# Fitting an antibody to a CheY-like receiver domain

An exposed isoleucine near the start of a helix marks this site on the CheY-like receiver domain-containing protein of Owenweeksia hongkongensis. An acidic loop lies to one side of it, and a cluster of lysines lies farther along the helix.

Target sequence: MTHNPPIKVLYVDDEPINTTLFKINFKKHFEVILSMSGEEALAKLEANEDIDVVVSDFKMPGLNGVEFIREANEKYGQRPSVILTGFDTNKDIEEAMQDGNVNALLHKPMDKEELIETVNKCYKNFHPSL

Starting antibody Fv: VH: EVQLVESGGGLVQPGGSLRLSCAASGFPFGSYDMTWVRQAPGKGLEWVSYISRSGKTIYYADSVKGRFTISRDNSKNTLYLQMNSLRAEDTAVYYCARYEYEDDSLFIDVWGQGTLVTVSS VL: DIQMTQSPSSLSASVGDRVTITCQASQDDDYLLNWYQQKPGKAPKLLIYDEDKLATGVPSRFSGSGSGTDFTFTISSLQPEDIATYYCQQLESLSSTFGQGTKVEIK

Structure prediction before any mutation:
């Protein structure tokens, strides 16, 4: 699905290699904003009201992905949010999905086509008239 | 002055093992991702392995997977490469190198002088 | 597997000449592309990162550009100290690939 303007995705991961690879793989599909921590990501949400979708790694120092997304939604309003995890479903992730803070869960290693489909689906669900 | 100094190279027989060390100084080592790059005599550069600043993320070239192990000790400002099951094609100068992250981009900004590993009968 | 084909493999030019080196990726995608210089007997040195950004302290006669699968490195006016082998590096996915190198000599 092609959008004009493109879907604006905030990607949050504490490791530069992962943020760099996300930019490389997705900048032709989305407008990509990168963040190295939950705390930095909160500041970017405050500064950028037009971020459409959040994609966050779960395991990060400081705020983990679920903690970050809960705080982001409380402070700056709800938007579709996706968690990336390396292994089995975590109890905190499951609870955040049940309460609507997390809208999708993807497993590492990240599949490019799967991520694109997930972001588009989450975006459309929040904007059903589009 | 930012420096990376490799050591531990030498002559080893096929099937043998070596452990390379890289001593870092002049910068906060634990804040930088690190890599090993090798260069066979008269040949080009070949990336070998990557380790993130926390050690959480590690990648290997296919040619070394299962035989080489990258690690780091941030309290000693040291990067390591454990090389097992060595083969003749592993003969190279091994460079320790530092990744910098700027403008949402990764690049190698500091290289060591290299240590020679020769795998020969 | 992404391959980087670097050309030419070697070249010889006069001081003051414009020199152009290319790297071509085997797949059409966006790449993070860096350029390195390696003088004989020395470790490599970064010149250009992210296609066209000049590294700190690198002379402005060096430049880079790219589009799609084709990436170009240029020395606008070759100097004697530019005798070296030049490598492109791409980052994709979980691996990094260097081109085979271009040896630059003075006539």
């Amino acid at each position: 699905m092609t959008h004009n303007p493109p879907i604006k995705v905030l990607y949050v991961d504490d490791e530069p290699i992962n943020t760099t690879l996300f930019k490389i793989n997705f900048k032709k599909h989305f407008e990509v904003i990168l963040s190295m921590s939950g705390e930095e990501a909160l500041a970017k949400l405050e500064a950028n009201e037009d971020i459409d979708v959040v994609v966050s790694d779960f395991k990060m120092p400081g705020l983990n992905g679920v903690e970050f997304i809960r705080e982001a939604n409380e402070k700056y309003g709800q938007r579709p949010s996706v968690i990336l995890t390396g292994f089995d479903t975590n109890k905190d992730i499951e609870e955040a999905m049940q309460d609507g803070n997390v809208n999708a869960l993807l497993h590492k290693p990240m599949d490019k086509e799967e991520l694109i489909e997930t972001v588009n689906k989450c975006y459309k669900n929040f904007h059903p008239s589009l | 002055e930012v420096q990376l100094v490799e050591s531990g190279g030498g002559l080893v027989q096929p099937g043998g093992s070596l452990r390379l060390s890289c001593a870092a100084s002049g910068f906060p080592f634990g804040s930088y991702d690190m890599t090993w790059v090798r260069q066979a005599p008269g040949k080009g550069l070949e990336w070998v392995s990557y380790i993130s600043r926390s050690g959480k993320t590690i990648y290997y070239a296919d040619s070394v997977k299962g035989r080489f192990t990258i690690s780091r000790d941030n309290s000693k400002n040291t990067l390591y490469l454990q090389m097992n099951s060595l083969r003749a094609e592993d003969t190279a100068v091994y460079y320790c190198a530092r990744y910098e992250y700027e403008d949402d981009s990764l690049f190698i900004d500091v290289w060591g002088q290299g240590t020679l590993v020769t795998v020969s009968s | 597997d992404i391959q980087m084909t670097q050309s030419p493999s070697s070249l010889s030019a006069s001081v003051g000449d414009r020199v152009t080196i290319t790297c071509q990726a085997s797949q059409d995608d966006d790449y993070l592309l860096n350029w390195y210089q390696q003088k004989p007997g020395k470790a490599p040195k970064l010149l250009i990162y992210d296609e066209d950004k000049l590294a700190t302290g690198v002379p402005s006669r060096f430049s880079g550009s790219g589009s799609g699968t084709d990436f170009t490195f240029t020395i606008s006016s070759l100097q004697p100290e530019d005798i070296a082998t030049y490598y492109c590096q791409q980052l994709e996915s979980l691996s990094s690939t260097f081109g085979q190198g271009t040896k630059v000599e003075i006539k």

All structures and outcomes here are computed rather than measured, with each effect drawn from comparing predicted interfaces. Antibody residues are marked VH or VL, and unmarked residues belong to the target. Numbering is sequential along each chain, without an antibody numbering scheme. Each variant is built from and compared with the reference, the best design so far.

## The charged edges

How does VH Lys56Tyr alter the way the binder recognises the target? This CDR-H2 lysine forms salt bridges with Asp14 and Asp57, rests against Glu15 and hydrogen-bonds to the backbone of Lys59.

Predicted recognition is essentially unchanged, so the starting design remains the reference. The tyrosine only grazes Glu15. The lost salt bridges may be worth little, as is common where water competes for charged groups.

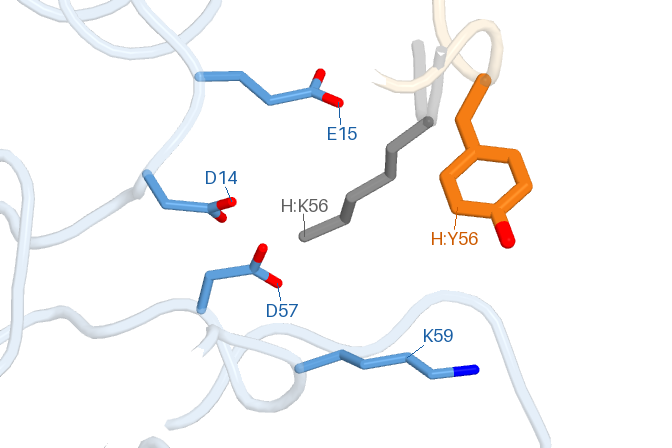
VH Lys56Tyr beside Asp14, Glu15, Asp57 and Lys59, with the old side chain grey, the new one orange and target residues blue. Only one of the repeated predictions is pictured each time, with dashes for its possible hydrogen bonds; the text goes by what most predictions agree on, which may be fewer bonds.

Does VL Asp30Met send binding up or down, or leave it flat? The aspartate, in CDR-L1, lies against Lys27 and Lys28 and forms a salt bridge with the latter.

The prediction is flat, and the edit is dropped. Methionine touches Ile24 and Lys27, while VH Asp104 loses its backbone hydrogen bond to Lys23. New nonpolar contact may roughly offset the polar losses.

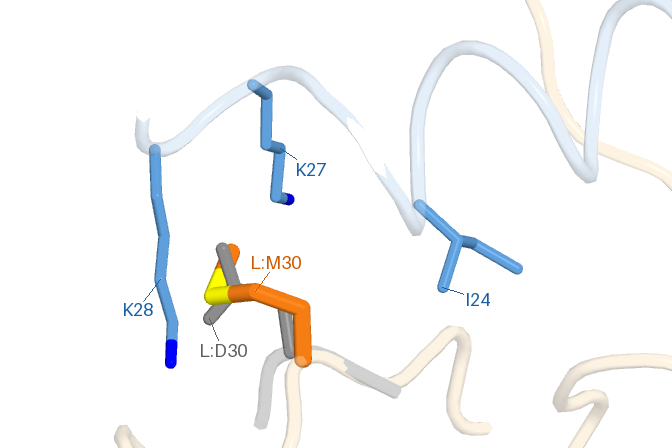
VL Asp30Met with target Ile24, Lys27 and Lys28.

Is VH Lys56Arg together with VL Leu91Met an upgrade? The lysine pairs with Asp14 and Asp57, while the CDR-L3 leucine only brushes Ile17 and Ile24.

No, it is a predicted sideways move, and neither edit is kept. Arginine forms salt bridges with Asp14 and Glu15, methionine makes the same faint contacts as leucine, and VH Thr57 settles against Ile17. The pair seems to exchange contacts for others of similar value.

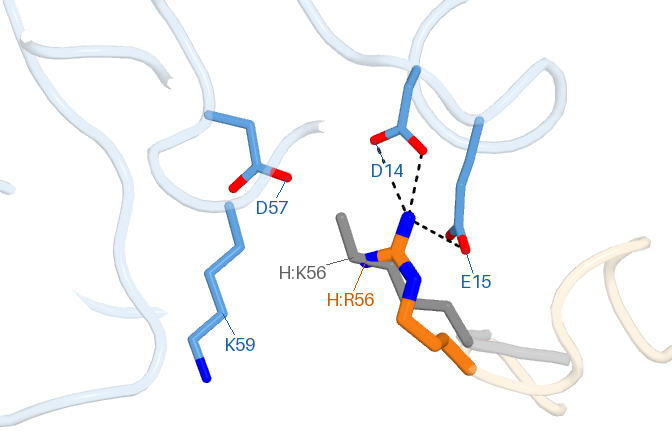
VH Lys56Arg from the paired variant, with target Asp14, Glu15, Asp57 and Lys59.

What does VH Lys56Arg alone do to recognition? It replaces the same lysine beside Asp14, Glu15, Asp57 and Lys59.

Modelled recognition stays about the same, and the reference stands. Arginine again pairs with Asp14 and Glu15, and the backbone hydrogen bond between VH Asp104 and Lys23 disappears. Since tyrosine fares similarly, positive charge appears optional here.

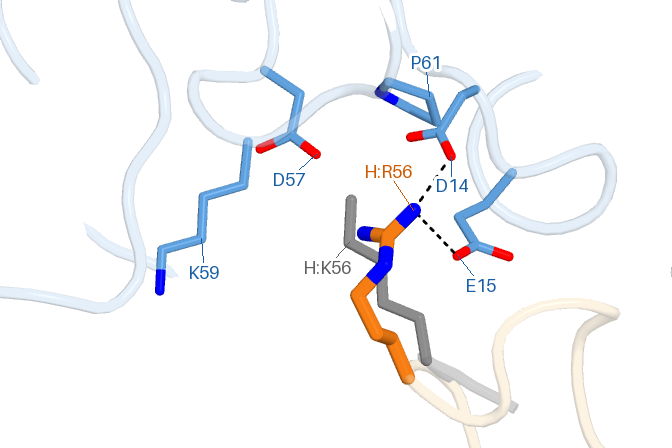
VH Lys56Arg with target Asp14, Glu15, Asp57, Lys59 and Pro61.

## The CDR3 loops and the helix

Up, down or flat: how does VH Leu106Pro affect binding? This CDR-H3 leucine sits against Ile17 and Thr20.

Predicted binding goes far down, and the edit is discarded. The variant cannot be placed reliably on the target, so its contacts are unknown. Proline has a shorter reach, restricts the backbone and lacks an amide hydrogen, so it may both remove packing and distort the loop.

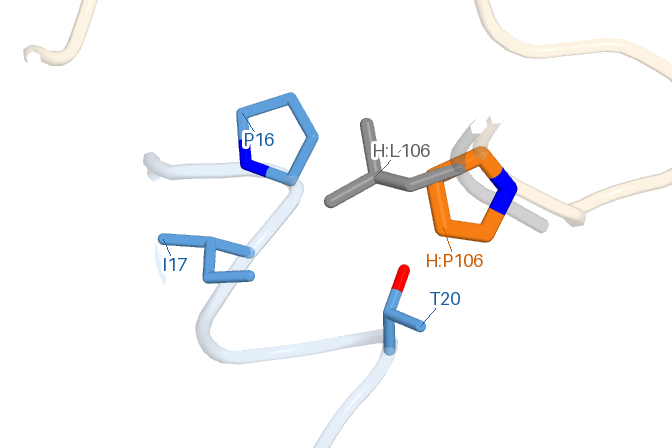
VH Leu106Pro laid onto the earlier design's pose, with target Pro16, Ile17 and Thr20.

Is VL Leu91Phe an upgrade over the reference? The leucine only just reaches Ile17 and Ile24.

No, the computed result is a sideways move, and leucine stays. The larger ring does press against both isoleucines, and VH Tyr59 gains contact with Leu21. The contacts do not explain why this closer fit brings no benefit.

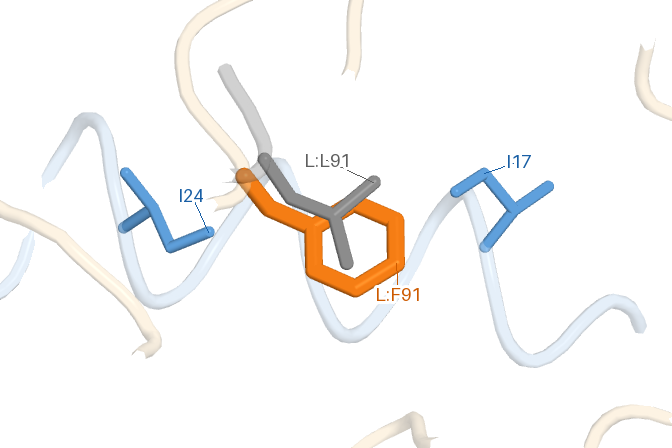
VL Leu91Phe with target Ile17 and Ile24.

How does VL Ser96Phe change recognition? This small CDR-L3 serine has no consistent contact with the target.

Predicted recognition improves, and the variant becomes the reference. Phenylalanine meets Ile17, as does VH Thr57. VH Asp104 trades its backbone hydrogen bond to Lys23 for a salt bridge, VL Asp30 leaves Lys27 and pairs with Lys112, and VH Leu106 loses contact with Thr20. Shielding the hydrophobic Ile17 from water is a likely reason for the gain, though these wider shifts may contribute.

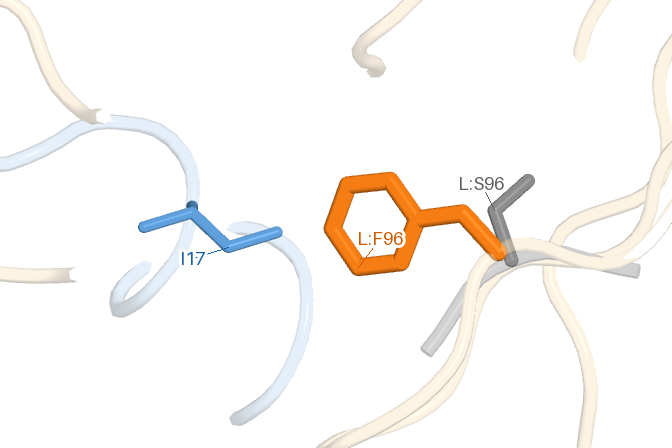
VL Ser96Phe with target Ile17.

Is binding up, down or flat with VH Tyr101Ile? The CDR-H3 tyrosine lies against Pro16 and Met36 and hydrogen-bonds to Thr19.

It is predicted to be flat, so tyrosine stays. Isoleucine touches Pro16 and Ile17, and VH Tyr59 gains a hydrogen bond to Asn18. Contacts lapse between VH Asp104 and Leu34, VH Leu106 and Pro16, and VL Asp30 and Ile24. Extra cover for Ile17 may help balance the losses.

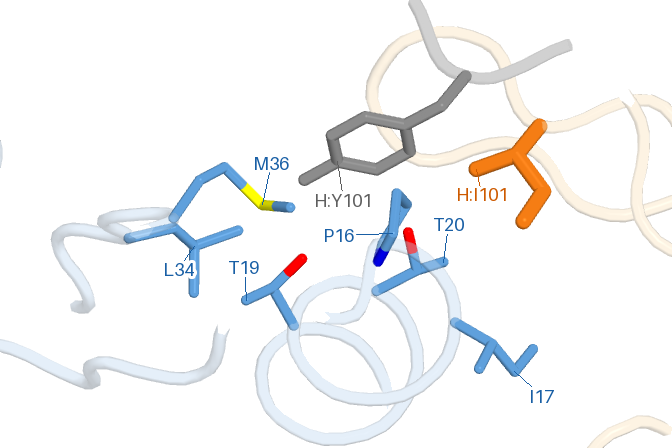
VH Tyr101Ile with target Pro16, Ile17, Thr19, Thr20, Leu34 and Met36.

## The acidic loop and the first turns of the helix

Is VH Thr57Asn an upgrade for binding? In CDR-H2, the threonine hydrogen-bonds to Glu15 and leans on Ile17.

Yes, it is a predicted upgrade, and it joins VL Phe96 in the reference. Asparagine keeps the same partners. Farther away, VL Asp50 gains a salt bridge with Lys23, while VH Asp104 returns from a salt bridge to a backbone hydrogen bond with that lysine. The local contacts do not explain the gain, which may reflect a small change in how the antibody sits.

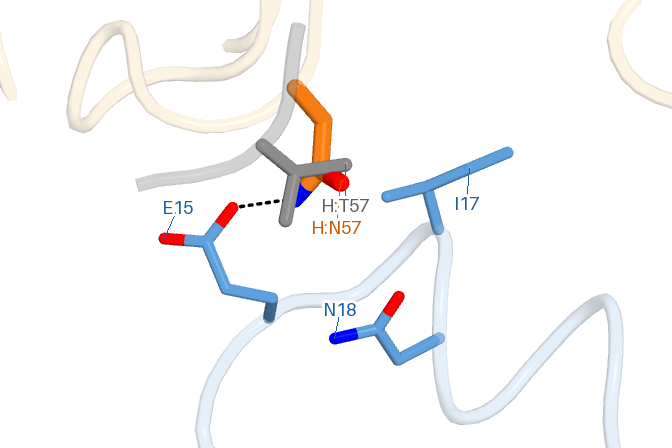
VH Thr57Asn with target Glu15, Ile17 and Asn18.

How does recognition respond to VL Leu94Met? The CDR-L3 leucine makes glancing contact with Leu21.

Computed recognition is about the same, and the edit is left behind. Methionine finds no lasting partner, suggesting that the original contact contributes little.

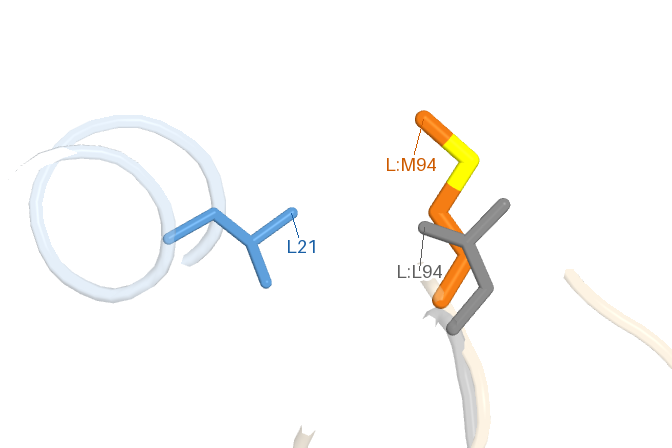
VL Leu94Met with target Leu21.

Does VL Leu94Ile move binding up or down, or leave it flat? The same leucine at the edge of Leu21 now gives way to its isomer.

Expected binding is flat, and the reference holds. Isoleucine also just skims Leu21, so this position is probably too peripheral for branching to matter.

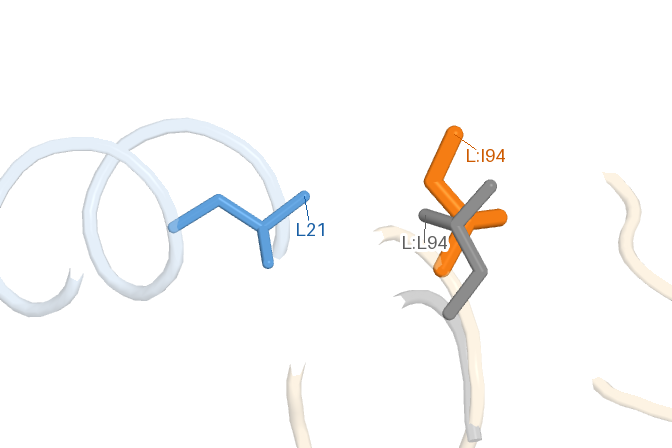
VL Leu94Ile with target Leu21.

Are VH Arg53Tyr and VH Asp104Gly together an upgrade? The CDR-H2 arginine rests on Pro16. The CDR-H3 aspartate touches Lys23 and Leu34 and makes a backbone hydrogen bond to Lys23.

Yes, predicted binding improves, and both edits enter the reference. Tyrosine hydrogen-bonds to the side chain and backbone of Asp14 while lying against Glu15 and Pro16. Glycine makes a backbone hydrogen bond to Thr20, and VH Asp103 takes over the one to Lys23. Tyrosine's ring and hydroxyl plausibly suit a proline next to an acidic loop, while glycine's flexibility may let CDR-H3 settle against the helix. Neither edit is tested alone, so the credit belongs to the pair.

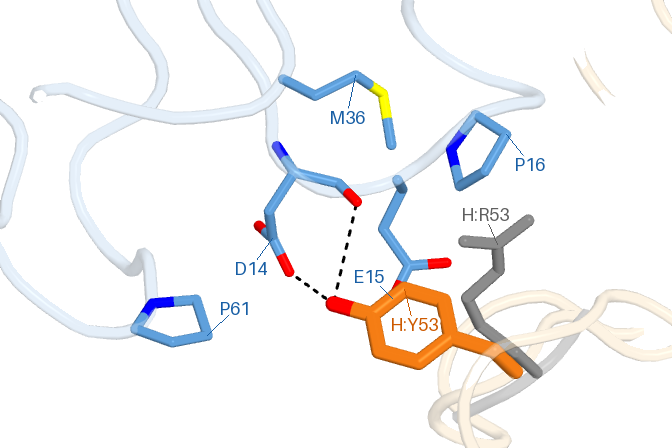
VH Arg53Tyr with target Asp14, Glu15, Pro16, Met36 and Pro61.

## The nonpolar helix face and its borders

How does VL Leu32Ile alter recognition? This CDR-L1 leucine sits against Ile24.

Recognition is predicted to be essentially unchanged, and leucine is retained. Isoleucine preserves the Ile24 contact, which apparently accepts either nonpolar shape.

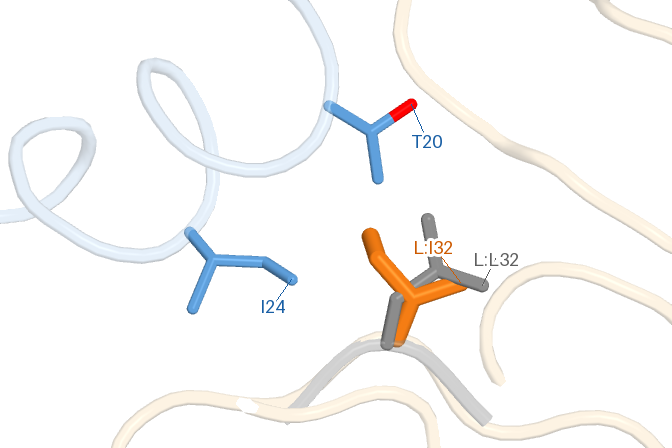
VL Leu32Ile with target Thr20 and Ile24.

Up, down or flat: where does VH Tyr59Trp take binding? In the current reference, this CDR-H2 tyrosine only grazes Ile17.

Modelled binding is flat, and the edit is not kept. Tryptophan covers Ile17 and Leu21, VL Leu91 meets Ile17 and Thr20, and VL Asp30 pairs with Lys112. However, VL Phe96 loses its contact with Ile17. The aromatic rings may compete for the same surface, cancelling any gain.

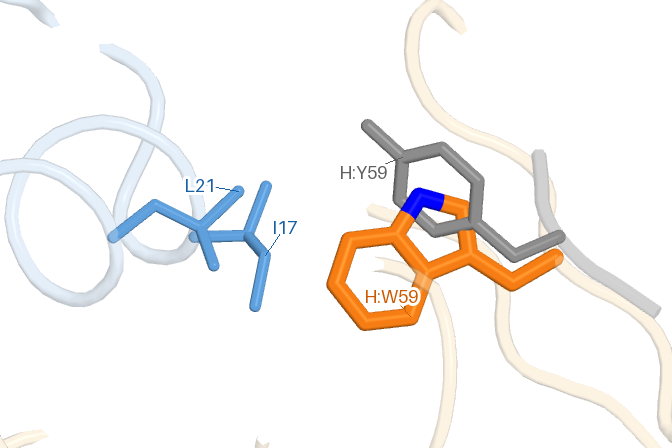
VH Tyr59Trp with target Ile17 and Leu21.

Is VH Lys56Arg an upgrade over the present reference? Here the lysine simply rests against Glu15, without its original salt bridges.

No, the prediction is a sideways move, and lysine stays. Arginine keeps that contact and adds salt bridges with Asp14 and Glu15, again suggesting that charge pairing from this position counts for little.

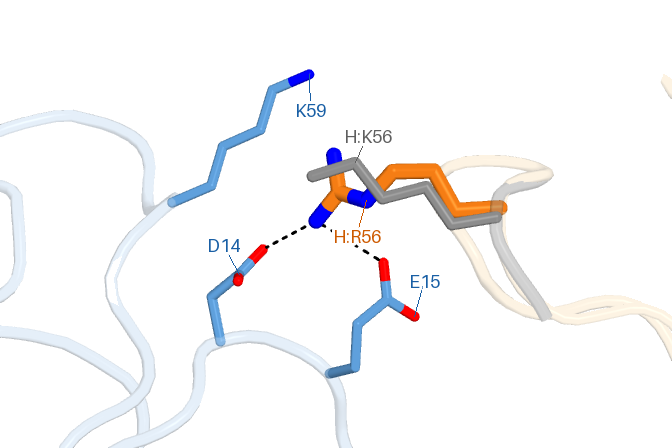
VH Lys56Arg with target Asp14, Glu15 and Lys59.

How do VL Leu32Arg and VL Asp50Trp together alter recognition? The leucine touches Ile24, and the CDR-L2 aspartate forms a salt bridge with Lys23.

Predicted recognition worsens, and both edits are discarded. Neither new side chain holds a contact with the target. VL Asp30 parts from Lys28, and VH Asp103 loses its backbone hydrogen bond to Lys23. New packing by VH Tyr59 on Ile17, and by VL Leu91 on Ile17 and Thr20, does not compensate. Adding positive charge and removing negative charge near the target's lysines probably loosens this edge, although the effects of the two edits cannot be separated.

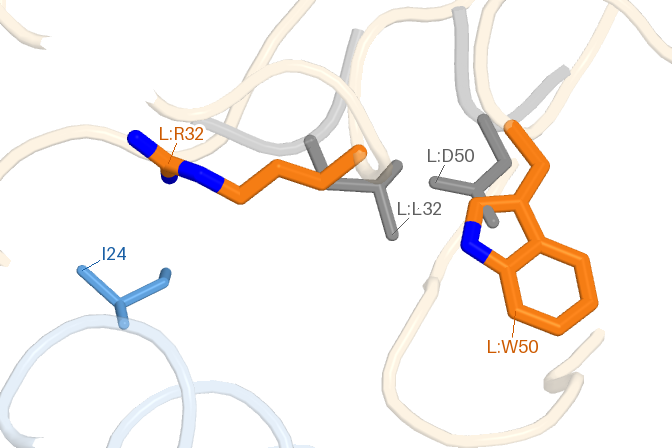
VL Leu32Arg and VL Asp50Trp with target Ile24, the old binder laid onto the new pose.

## The whole interface

The best design combines VH Arg53Tyr, VH Thr57Asn, VH Asp104Gly and VL Ser96Phe. It is predicted to bind far better than the starting design, and its interface is modelled with confidence.

Final sequence: VH: EVQLVESGGGLVQPGGSLRLSCAASGFPFGSYDMTWVRQAPGKGLEWVSYISYSGKNIYYADSVKGRFTISRDNSKNTLYLQMNSLRAEDTAVYYCARYEYEDGSLFIDVWGQGTLVTVSS VL: DIQMTQSPSSLSASVGDRVTITCQASQDDDYLLNWYQQKPGKAPKLLIYDEDKLATGVPSRFSGSGSGTDFTFTISSLQPEDIATYYCQQLESLSFTFGQGTKVEIK

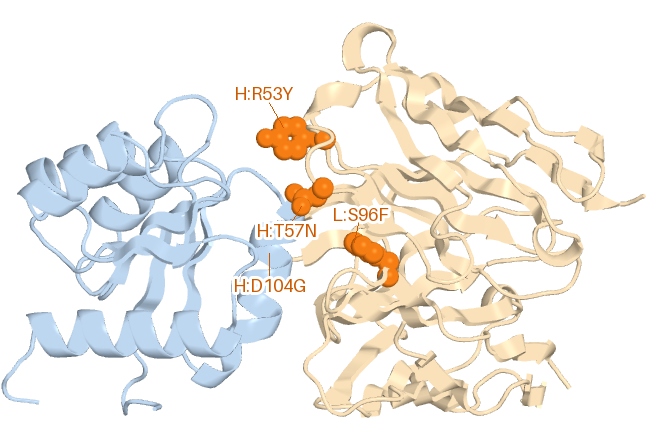
The final complex, with the target pale blue, the binder pale orange and side chains that differ from the start shown as orange spheres.

At the centre, the predictions favour nonpolar cover for Pro16 and Ile17. VH Tyr50, VH Leu106 and VL Phe96 surround the isoleucine, while VH Tyr101 lies on the proline and can give way to isoleucine. An aromatic ring helps at VL position 96, but extra bulk at VL position 91 or VH position 59 brings no clear gain.

At the acidic loop, they favour neutral hydrogen-bond donors: VH Ser52, VH Ser54 and VH Asn57 for Glu15, and VH Tyr53 for Asp14. That tyrosine is supported only in combination with the flexible VH Gly104 beside Thr20. At the lysine-rich edge, the favoured design sets VL Asp30, VL Asp50 and VL Glu51 against Lys28, Lys23 and Lys27 respectively, with leucine or isoleucine at VL position 32 for Ile24.

The predictions are indifferent to the edits tried at VH position 56 and VL position 94, and they tolerate methionine at VL position 30. They argue against combining VL Arg32 with VL Trp50 and, most strongly, against proline at VH position 106.